Designing a small binder for an IrrE N-terminal-like domain

A surface made largely of loops poses a chemical problem: a binder must cover exposed nonpolar groups while finding partners for the backbone amides and charged side chains among them. Our target, an IrrE N-terminal-like domain-containing protein from Rothia, presents such a site, and the binder is a 76-residue miniprotein. All structures and outcomes here are computed, with predicted complexes judged at their interface, and none is measured.

Target sequence: MITSTTKDPYTLAEELGVPIVYRKLAGGLHVYWDGAKIIVDTHLSQTQERCAITHGLMHVIAGDEPYLHVLSSPSIEAKRDLQAAELLIDPAVFRKAATMYPDDGAKVARELGITNRLLNAWVRAHGVELIELDEVA

Starting binder: MEREKLALILLKAIKSAAGGKPFFGYAYSPENYPKYSEKSREKWREKAKNIPNMTKEELVEAIDEILELSEEDIEQ

In silico complex, binder last:
């Protein structure tokens, strides 16, 4: 996992002046943007939290309206997933992890410090053949 | 945000949370997707009927309420 201030969603939120607030969220929701702050589900793993905050920040940066997570079409959410994945995934680190674990996409996601959902979005967009991962896990 | 958009957001949230559909987007956690109790479903059905009469402030309050998981809302 490569750490950098430009790739750290907590630093990015601070730079953008976006507070992060934690609450128990309903309906399987991990994160939403209310126009002033990003609200994150308290039950997320550390990796899930990083990815959820990054996804929410992509809505903020794009200038999306508040609560769009509720109204979003699948295509808008997929675009924000890809943008989050592009921020968090270093292609050089991906190639190394994929070489190390060619048959184990879950270990690749673990090496990258990202969720299966974001890894799937990234590999689809970059034309990489990898066994599709269960996005719930 | 315009009142009409807030009303649509609330209606969709009621359909998702109270009707057993996940919110779209980052909404893939089955453990955070409990069935609402019948009492809570009735509450939100009545709220949905009143949406045409709600102010912007009332709509925002209701949206924030339904998006937060409450133990009272969980099916026993």
């Amino acid at each position: 996992m490569i750490t950098s201030t430009t790739k750290d969603p907590y630093t990015l939120a601070e730079e953008l002046g976006v507070p992060i607030v934690y609450r128990k969220l309903a309906g399987g929701l991990h994160v939403y943007w209310d126009g002033a702050k990003i609200i994150v589900d308290t039950h997320l793993s550390q990796t899930q939290e990083r990815c959820a905050i990054t996804h929410g920040l992509m809505h903020v940066i794009a200038g999306d309206e508040p609560y769009l997570h509720v109204l979003s079409s699948p295509s808008i959410e997929a675009k924000r997933d890809l943008q989050a994945a592009e921020l968090l995934i270093d292609p050089a680190v991906f190639r190394k992890a994929a070489t190390m674990y060619p048959d184990d996409g879950a270990k690749v996601a673990r090496e990258l410090g990202i969720t299966n959902r974001l890894l799937n979005a990234w590999v689809r967009a970059h034309g990489v053949e990898l066994i599709e991962l269960d996005e719930v896990a | 945000m315009e009142r009409e958009k807030l009303a649509l957001i609330l209606l969709k949230a009621i359909k998702s949370a109270a009707g057993g559909k996940p919110f779209f987007g980052y909404a893939y956690s089955p453990e955070n997707y409990p069935k609402y109790s019948e009492k809570s479903r009735e509450k939100w059905r009545e709220k949905a009927k009143n949406i045409p009469n709600m102010t912007k402030e009332e709509l925002v309050e209701a949206i924030d309420e339904i998006l937060e998981l409450s133990e009272e809302d969980i099916e026993q």

The binder meets the target through helix 1, a long loop, and helix 3 with its tail. Its Tyr26 lies among target His30, Val31, Ala52, His55 and Arg117. Each mutant carries several binder edits and is compared with the template, the best design so far, so a single edit can rarely be credited.

Mutant 1 changes Ser16 to Arg, Asn32 to Gln and Asp64 to Glu. Only Asp64, in helix 3, has a steady contact, a hydrogen bond to target Tyr67. Predicted binding improves, and this becomes the template. Glu64 keeps the bond and also rests against the tyrosine, so its extra reach may help despite the like charge of nearby target Asp34.

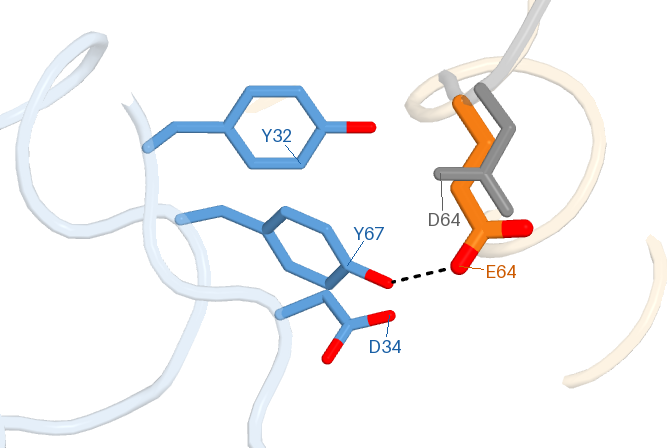
Asp64 to Glu near target Tyr32, Asp34 and Tyr67, with the old side chain gray, the new one orange and target residues blue. Only one of the repeated predictions is pictured each time, with dashes for its possible hydrogen bonds; the description keeps to bonds found in a majority of the models.

Mutant 2 changes Ala27 to Gly, Glu65 to Asp and Leu69 to Pro. Ala27 touches target Gly28, Glu65 has no steady partner, and Leu69, in the tail, contacts target Lys24 and Ala26 and forms a backbone hydrogen bond with the lysine. Against the template, the prediction is a tie, so the template stays. Gly27 loses its contact and Pro69 its backbone bond, but new links from binder Glu68 to target Tyr32 and binder Glu71 to target Lys24 may compensate.

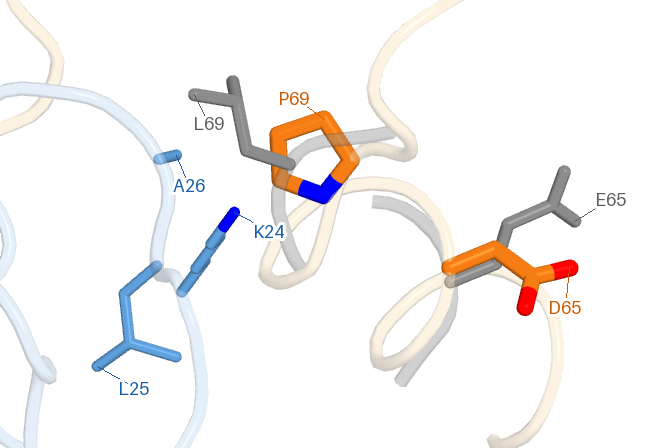
Leu69 to Pro and Glu65 to Asp, with target Lys24, Leu25 and Ala26.

Mutant 3 changes Phe23 to Val, Ile66 to Phe and Leu67 to Asn. Phe23 covers target Ala26, Gly27 and Leu29, Ile66 grazes target Ala26, and Leu67 lies against target Tyr32 and Tyr67. In sum, the prediction is a large setback. The binder cannot be placed reliably, perhaps because it has lost nonpolar anchors in both loop and helix.

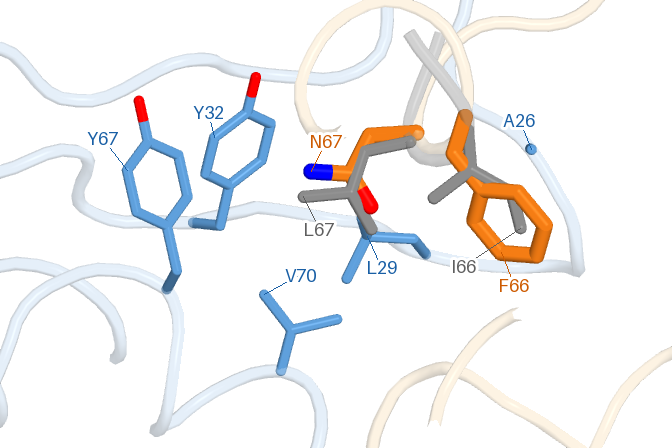
Leu67 to Asn and Ile66 to Phe, with target Ala26, Leu29, Tyr32, Tyr67 and Val70.

Mutant 4 changes Lys21 to Glu, Phe24 to Gly and Tyr28 to Ser, all in the long loop. Lys21 has no steady partner, Phe24 skims the surface near target His69, and Tyr28 leans on target His30, its backbone bonded to target Gly28. These edits seem to help predicted binding and join the template. Ser28 keeps the backbone bond and hydrogen-bonds to the histidine, which may suit a small polar neighbor. Binder Arg16 also reaches the backbone of target Val70.

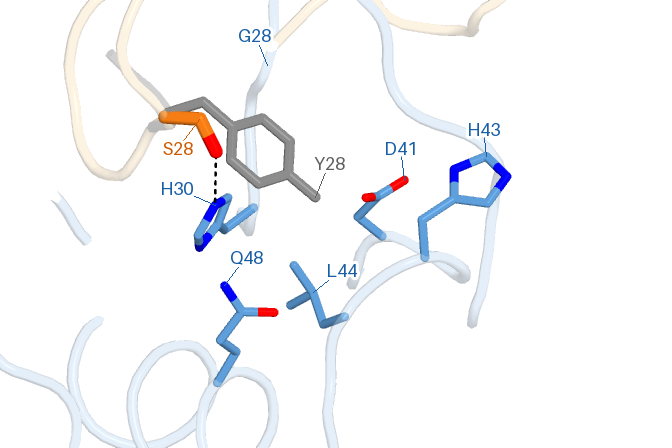
Tyr28 to Ser, with target Gly28, His30 and His43.

Mutant 5 changes Tyr33 to Phe, Pro34 to Leu and Glu68 to Ile. Tyr33 covers target Gly27 and Gly28, Pro34 has no steady contact, and Glu68 brushes target Arg23 through Ala26. Carrying these edits, the binder is expected to be weaker than the template. Phe33 keeps its contacts and Ile68 meets target Arg23. Losing an acid beside basic residues, or a loop-stiffening proline, may be the cost.

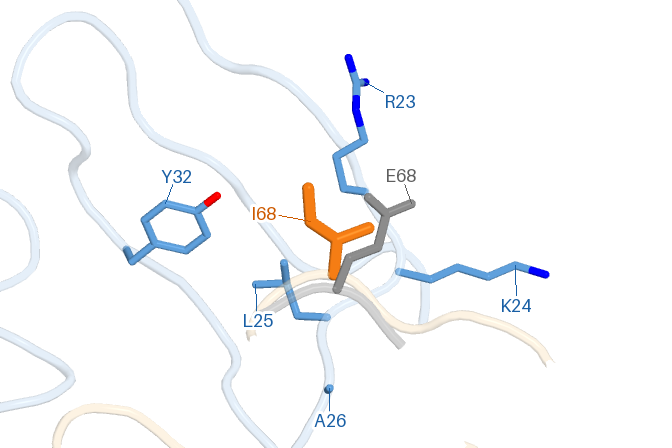
Glu68 to Ile, with target Arg23, Lys24, Ala26 and Tyr32.

Mutant 6 changes Lys12 to Gln, Ile63 to Ala and Leu67 to Ser. The old side chains touch target Leu71, Tyr67 and Tyr32, respectively. Predicted binding weakens greatly. Ser67 gains a hydrogen bond to target His69, but Ala63 hardly reaches target Tyr67. A polar bond apparently cannot replace so much nonpolar bulk.

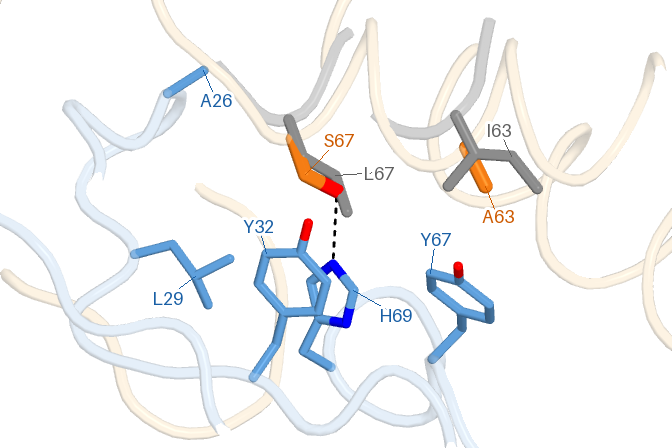
Leu67 to Ser and Ile63 to Ala, with target Tyr32, Tyr67 and His69.

Mutant 7 changes Lys12 to Tyr, Ala13 to Ile and Val60 to Ile. Lys12 rests on target Leu71, while Ala13 and Val60 graze target Val70 and Tyr67, respectively. The predicted advantage goes to the template. The larger side chains find no new partners, and binder Arg16 loses its bond to target Val70, possibly through crowding along helix 1.

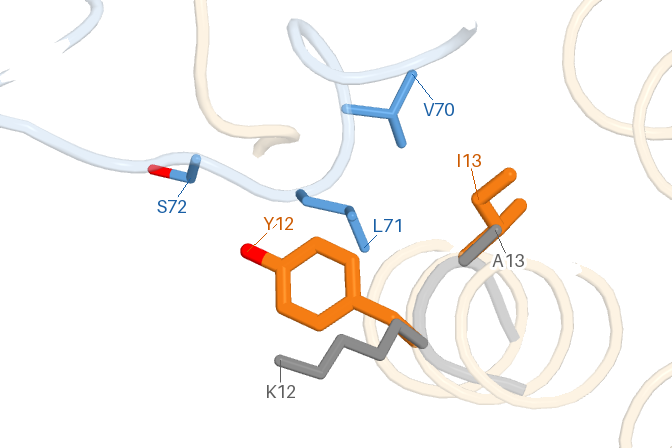
Lys12 to Tyr and Ala13 to Ile, with target Val70, Leu71 and Ser72.

Mutant 8 changes Ile63 to Ala, Glu64 to Asp and Leu69 to Ile. Ile63 touches target Tyr67, Glu64 sits near target Asp34, and Leu69 contacts target Lys24 and Ala26. The computed result is a major setback. Ala63 still meets target Tyr67, Asp64 hydrogen-bonds to it, and Ile69 adds target Leu25. These contacts do not explain the drop, though shorter side chains probably bury less of the tyrosine.

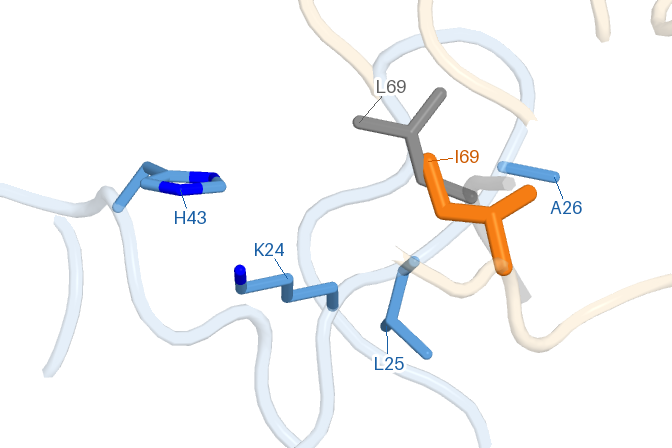
Leu69 to Ile, with target Lys24, Leu25 and Ala26.

Mutant 9 changes Lys15 to Glu, Tyr33 to Phe and Tyr36 to Trp. Lys15 has no steady partner, Tyr33 covers target Gly27 and Gly28, and Tyr36 touches target Ala26. The set appears to help modelled binding and becomes the template. Phe33 keeps its contacts, while Glu15 and Trp36 have no steady ones. The gain may be indirect, as binder Leu6 now meets target Tyr67 and binder Phe23 bonds through its backbone to target Gly27. Mutant 5 also carried Phe33, so the accompanying edits evidently matter.

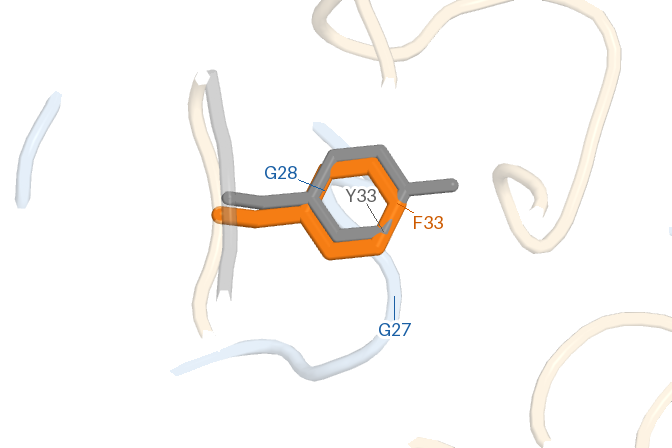
Tyr33 to Phe, with target Gly27 and Gly28.

Mutant 10 changes Ala27 to Val, Trp36 to Tyr and Glu64 to His. Ala27 touches target Gly28, Trp36 has no steady partner, and Glu64 bonds to target Tyr67 near Asp34. With these edits, the binder is predicted to be weaker. Yet His64 removes the like-charge pairing and bonds to target Tyr32 as well, Val27 adds target Leu29, and Tyr36 regains target Ala26. The contacts leave this loss unexplained.

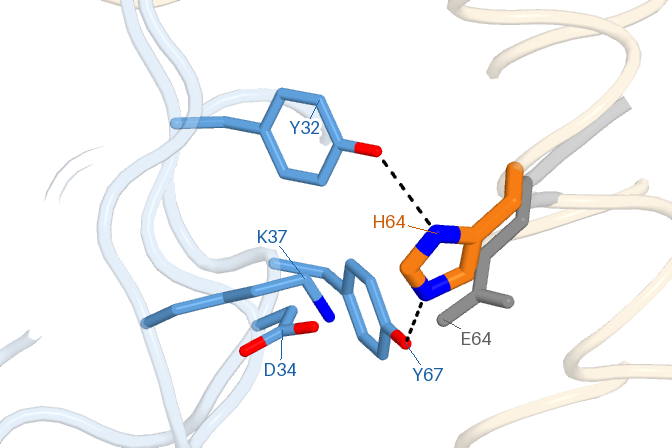
Glu64 to His, with target Tyr32, Asp34 and Tyr67.

Mutant 11 changes Leu8 to Pro, Arg16 to Glu and Phe33 to Gln. Leu8 contacts target Leu71, Arg16 brushes target Val70 and Leu71, and Phe33 covers target Gly27 and Gly28. Computed binding weakens relative to the template. Gln33 bonds to the backbone of target Gly27, but Pro8 loses its contact and may distort helix 1, and binder Phe23 and Gly25 lose backbone bonds.

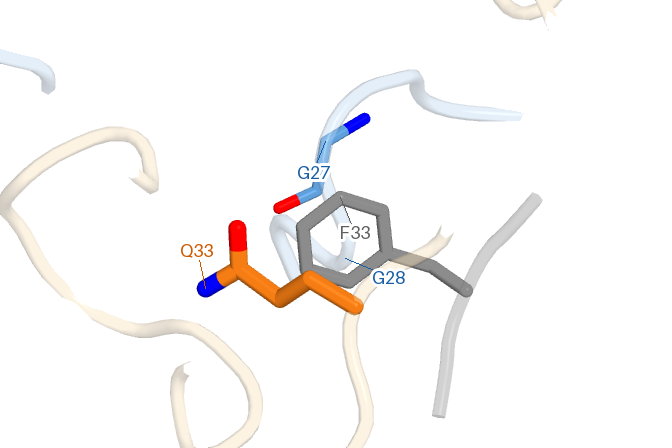
Phe33 to Gln, with target Gly27 and Gly28.

Mutant 12 changes Pro22 to Ala, Phe33 to Leu and Glu68 to Leu. Pro22 grazes target Gly27, Phe33 covers that glycine and the next, and Glu68 brushes target Arg23 and Lys24. The prediction favors the template. Leu68 meets target Arg23 without a complementary charge, and Leu33 reaches only target Gly27. A flat ring probably covers exposed glycine backbone better.

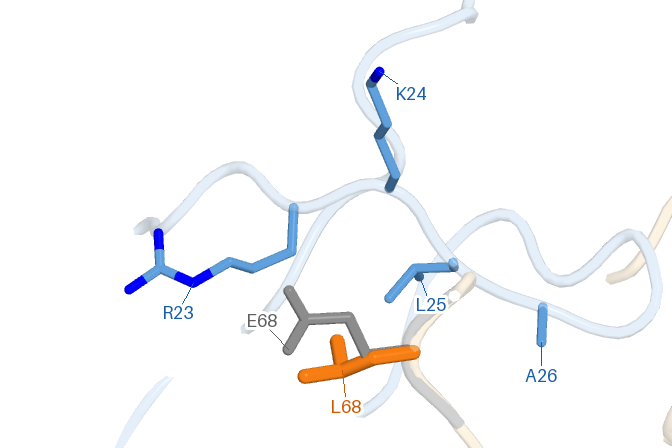
Glu68 to Leu, with target Arg23, Lys24, Leu25 and Ala26.

Mutant 13 changes Met1 to Thr, Tyr26 to His and Leu69 to Val. Met1 touches target Glu65 and Pro66, Tyr26 occupies its pocket by target His55, and Leu69 contacts target Lys24 and Ala26. Together they are a large predicted setback. Thr1 loses contact, Val69 adds target Leu25, and His26 keeps its neighbors and bonds to target Asp81. The smaller ring may fill the pocket less well, though any of these edits could be responsible.

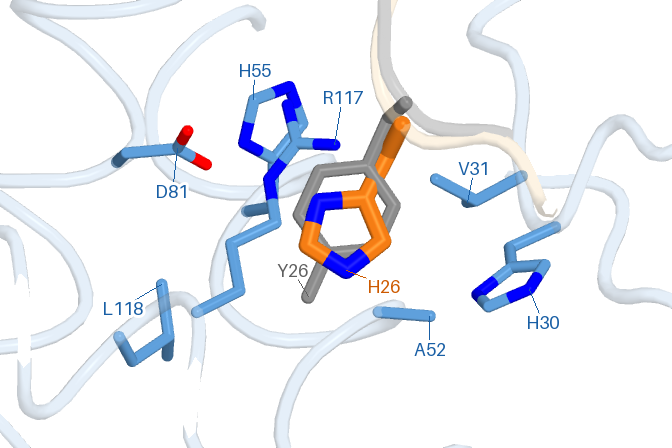
Tyr26 to His, with target His30, Val31, Ala52, His55, Asp81 and Arg117.

Mutant 14 changes Ala27 to Asn, Glu68 to Asn and Leu69 to Gln. Ala27 touches target Gly28, while Glu68 and Leu69 run alongside target Lys24 and Ala26. These edits seem to hurt predicted binding. Asn68 bonds to target Tyr32 and Gln69 keeps the old contacts, but Asn27 makes only glancing ones. Binder Gly25 loses its bond to target Arg117, suggesting a shifted loop.

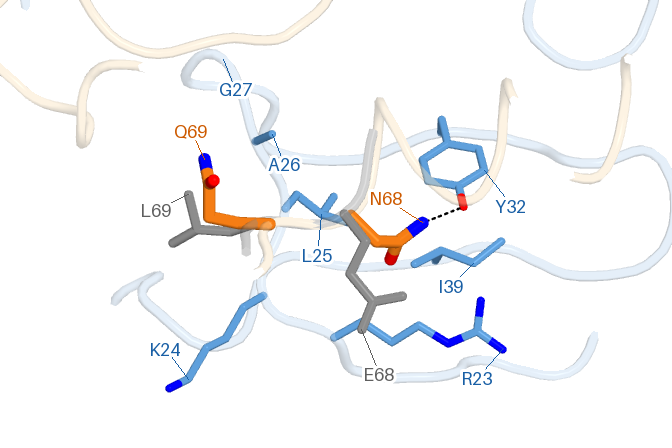
Leu69 to Gln and Glu68 to Asn, with target Arg23, Lys24, Ala26 and Tyr32.

Mutant 15 changes Lys12 to Arg, Glu64 to Gly and Ile66 to Phe. Lys12 rests on target Leu71, Glu64 bonds to target Tyr67, and Ile66 grazes target Ala26. So edited, the binder is expected to be far weaker. Arg12 loosens its contact, Phe66 gains nothing, and Gly64 lets go of the tyrosine. Glycine may also destabilize helix 3.

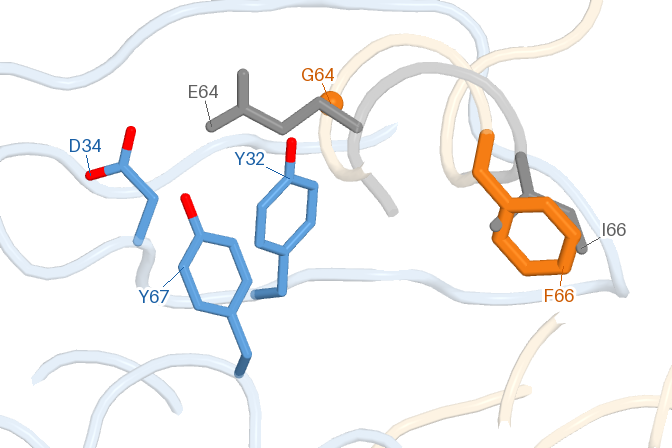
Glu64 to Gly and Ile66 to Phe, with target Tyr32, Asp34 and Tyr67.

Mutant 16 changes Lys5 to Gln, Ile63 to Val and Leu67 to Lys. Lys5 forms a salt bridge with target Glu65, Ile63 touches target Tyr67, and Leu67 contacts target Tyr32 and Val70. Predicted binding falls sharply. The salt bridge disappears, Val63 keeps its contact, and Lys67 trades target Val70 for Tyr67. A charge is probably costly among these nonpolar surfaces.

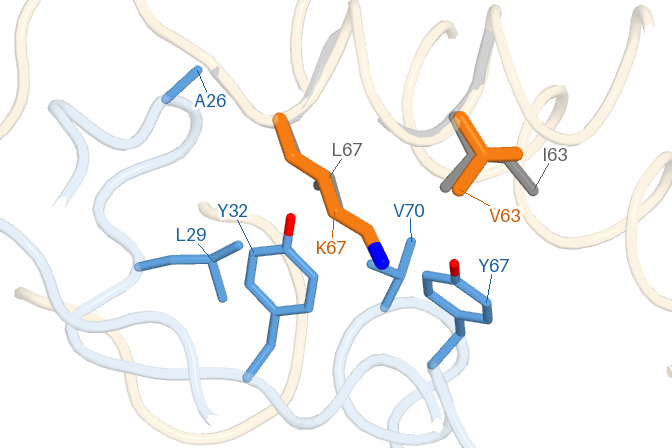
Leu67 to Lys and Ile63 to Val, with target Tyr32, Tyr67 and Val70.

Mutant 17 changes Glu21 to Met, Ser29 to Asn and Ile66 to Ala. The old residues only skim target Gly27, Val136 and Ala26, respectively. The template holds a large predicted advantage. The new contacts are equally light, but binder Gly25, Ala27 and Gln32 lose interactions. Since both larger and smaller replacements accompany steep losses, Ile66 may support the binder's own fold.

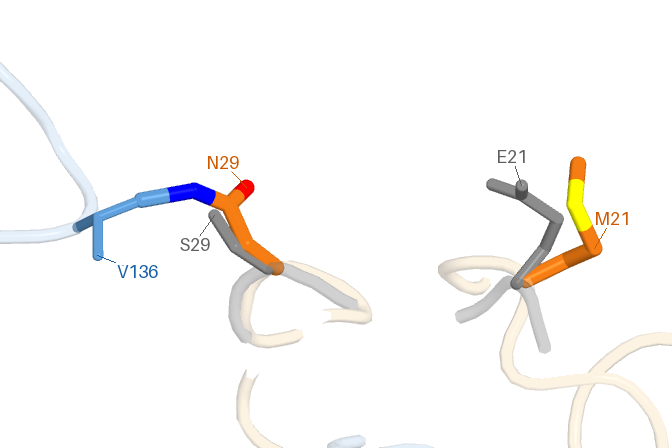
Ser29 to Asn and Glu21 to Met, with target Val136.

Mutant 18 changes Gly24 to Leu, Phe33 to Trp and Val60 to Ile. Gly24 lies close to target Leu29, His69 and Val70, Phe33 covers target Gly27 and Gly28, and Val60 grazes target Tyr67. Overall, this is a predicted setback. Trp33 and Ile60 add no partners, Leu24 only brushes the surface, and binder Gly25 loses its bond to target Arg117. Extra bulk may displace the loop.

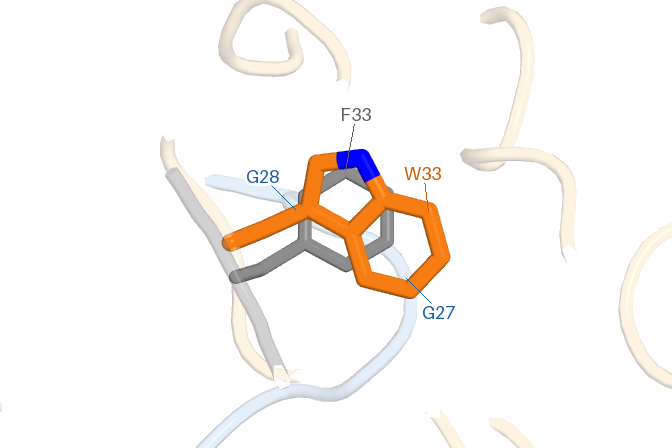
Phe33 to Trp, with target Gly27 and Gly28.

Mutant 19 changes Pro22 to Tyr, Gln32 to Asn and Leu69 to Tyr. Pro22 grazes target Gly27, Gln32 touches target Val136, and Leu69 contacts target Lys24 and Ala26. The edits seem to hurt modelled binding badly. Tyr22 leans on the glycine, Asn32 falls short, and Tyr69 trades target Ala26 for Leu25. Binder Phe23 and Glu64 lose hydrogen bonds, suggesting a disturbed fit in both loop and helix.

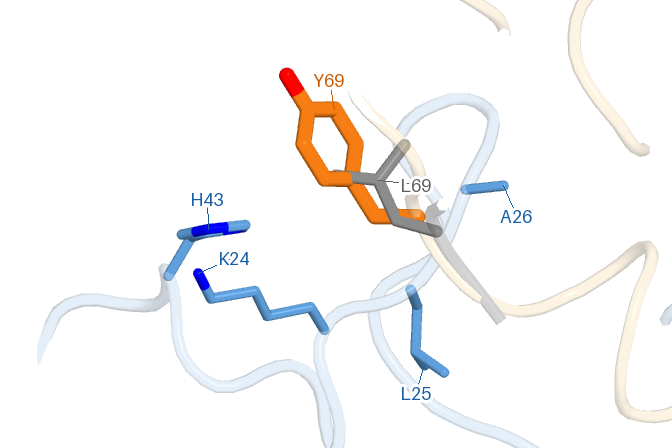
Leu69 to Tyr, with target Lys24, Leu25 and Ala26.

The best design is mutant 9, which also carries the edits of mutants 1 and 4. Its interface is confidently modelled, and it is predicted to bind far better than the starting design.

Final binder: MEREKLALILLKAIERAAGGEPFGGYASSPEQFPKWSEKSREKWREKAKNIPNMTKEELVEAIEEILELSEEDIEQ

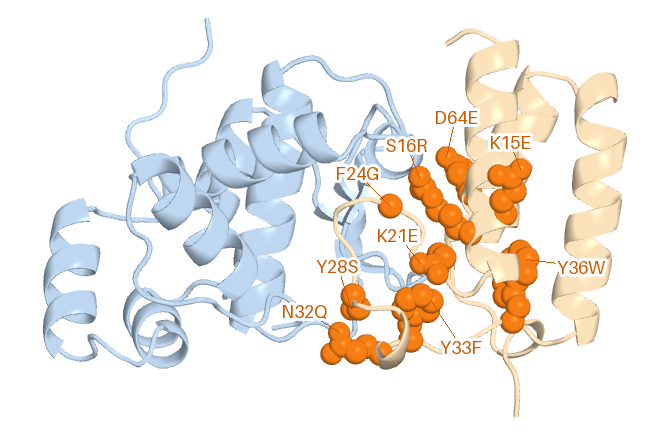
The whole final complex, with the target pale blue, the binder pale orange and side chains that differ from the start as orange spheres.

What does this target want? Remembering that edits come in groups, we find that the predictions favor nonpolar bulk at binder Ile63 and Leu67, against target Tyr67, Tyr32 and Val70, backed by Ile66 and with Glu64 reaching target Tyr67. In the binder's loop they favor Tyr26 in the pocket, flat rings at 23 and 33 over the target's glycines, and small residues at 24, 27 and 28. Along helix 1 they favor keeping Lys5 paired with target Glu65 and Leu8 against target Leu71. In the tail they favor Glu68 near the target's basic residues and leucine at 69, where only proline appears in a tie. They disfavor polar side chains at 67, smaller ones at 63, and glycine or proline in the contacting helices, and a new hydrogen bond is no assurance of a better prediction.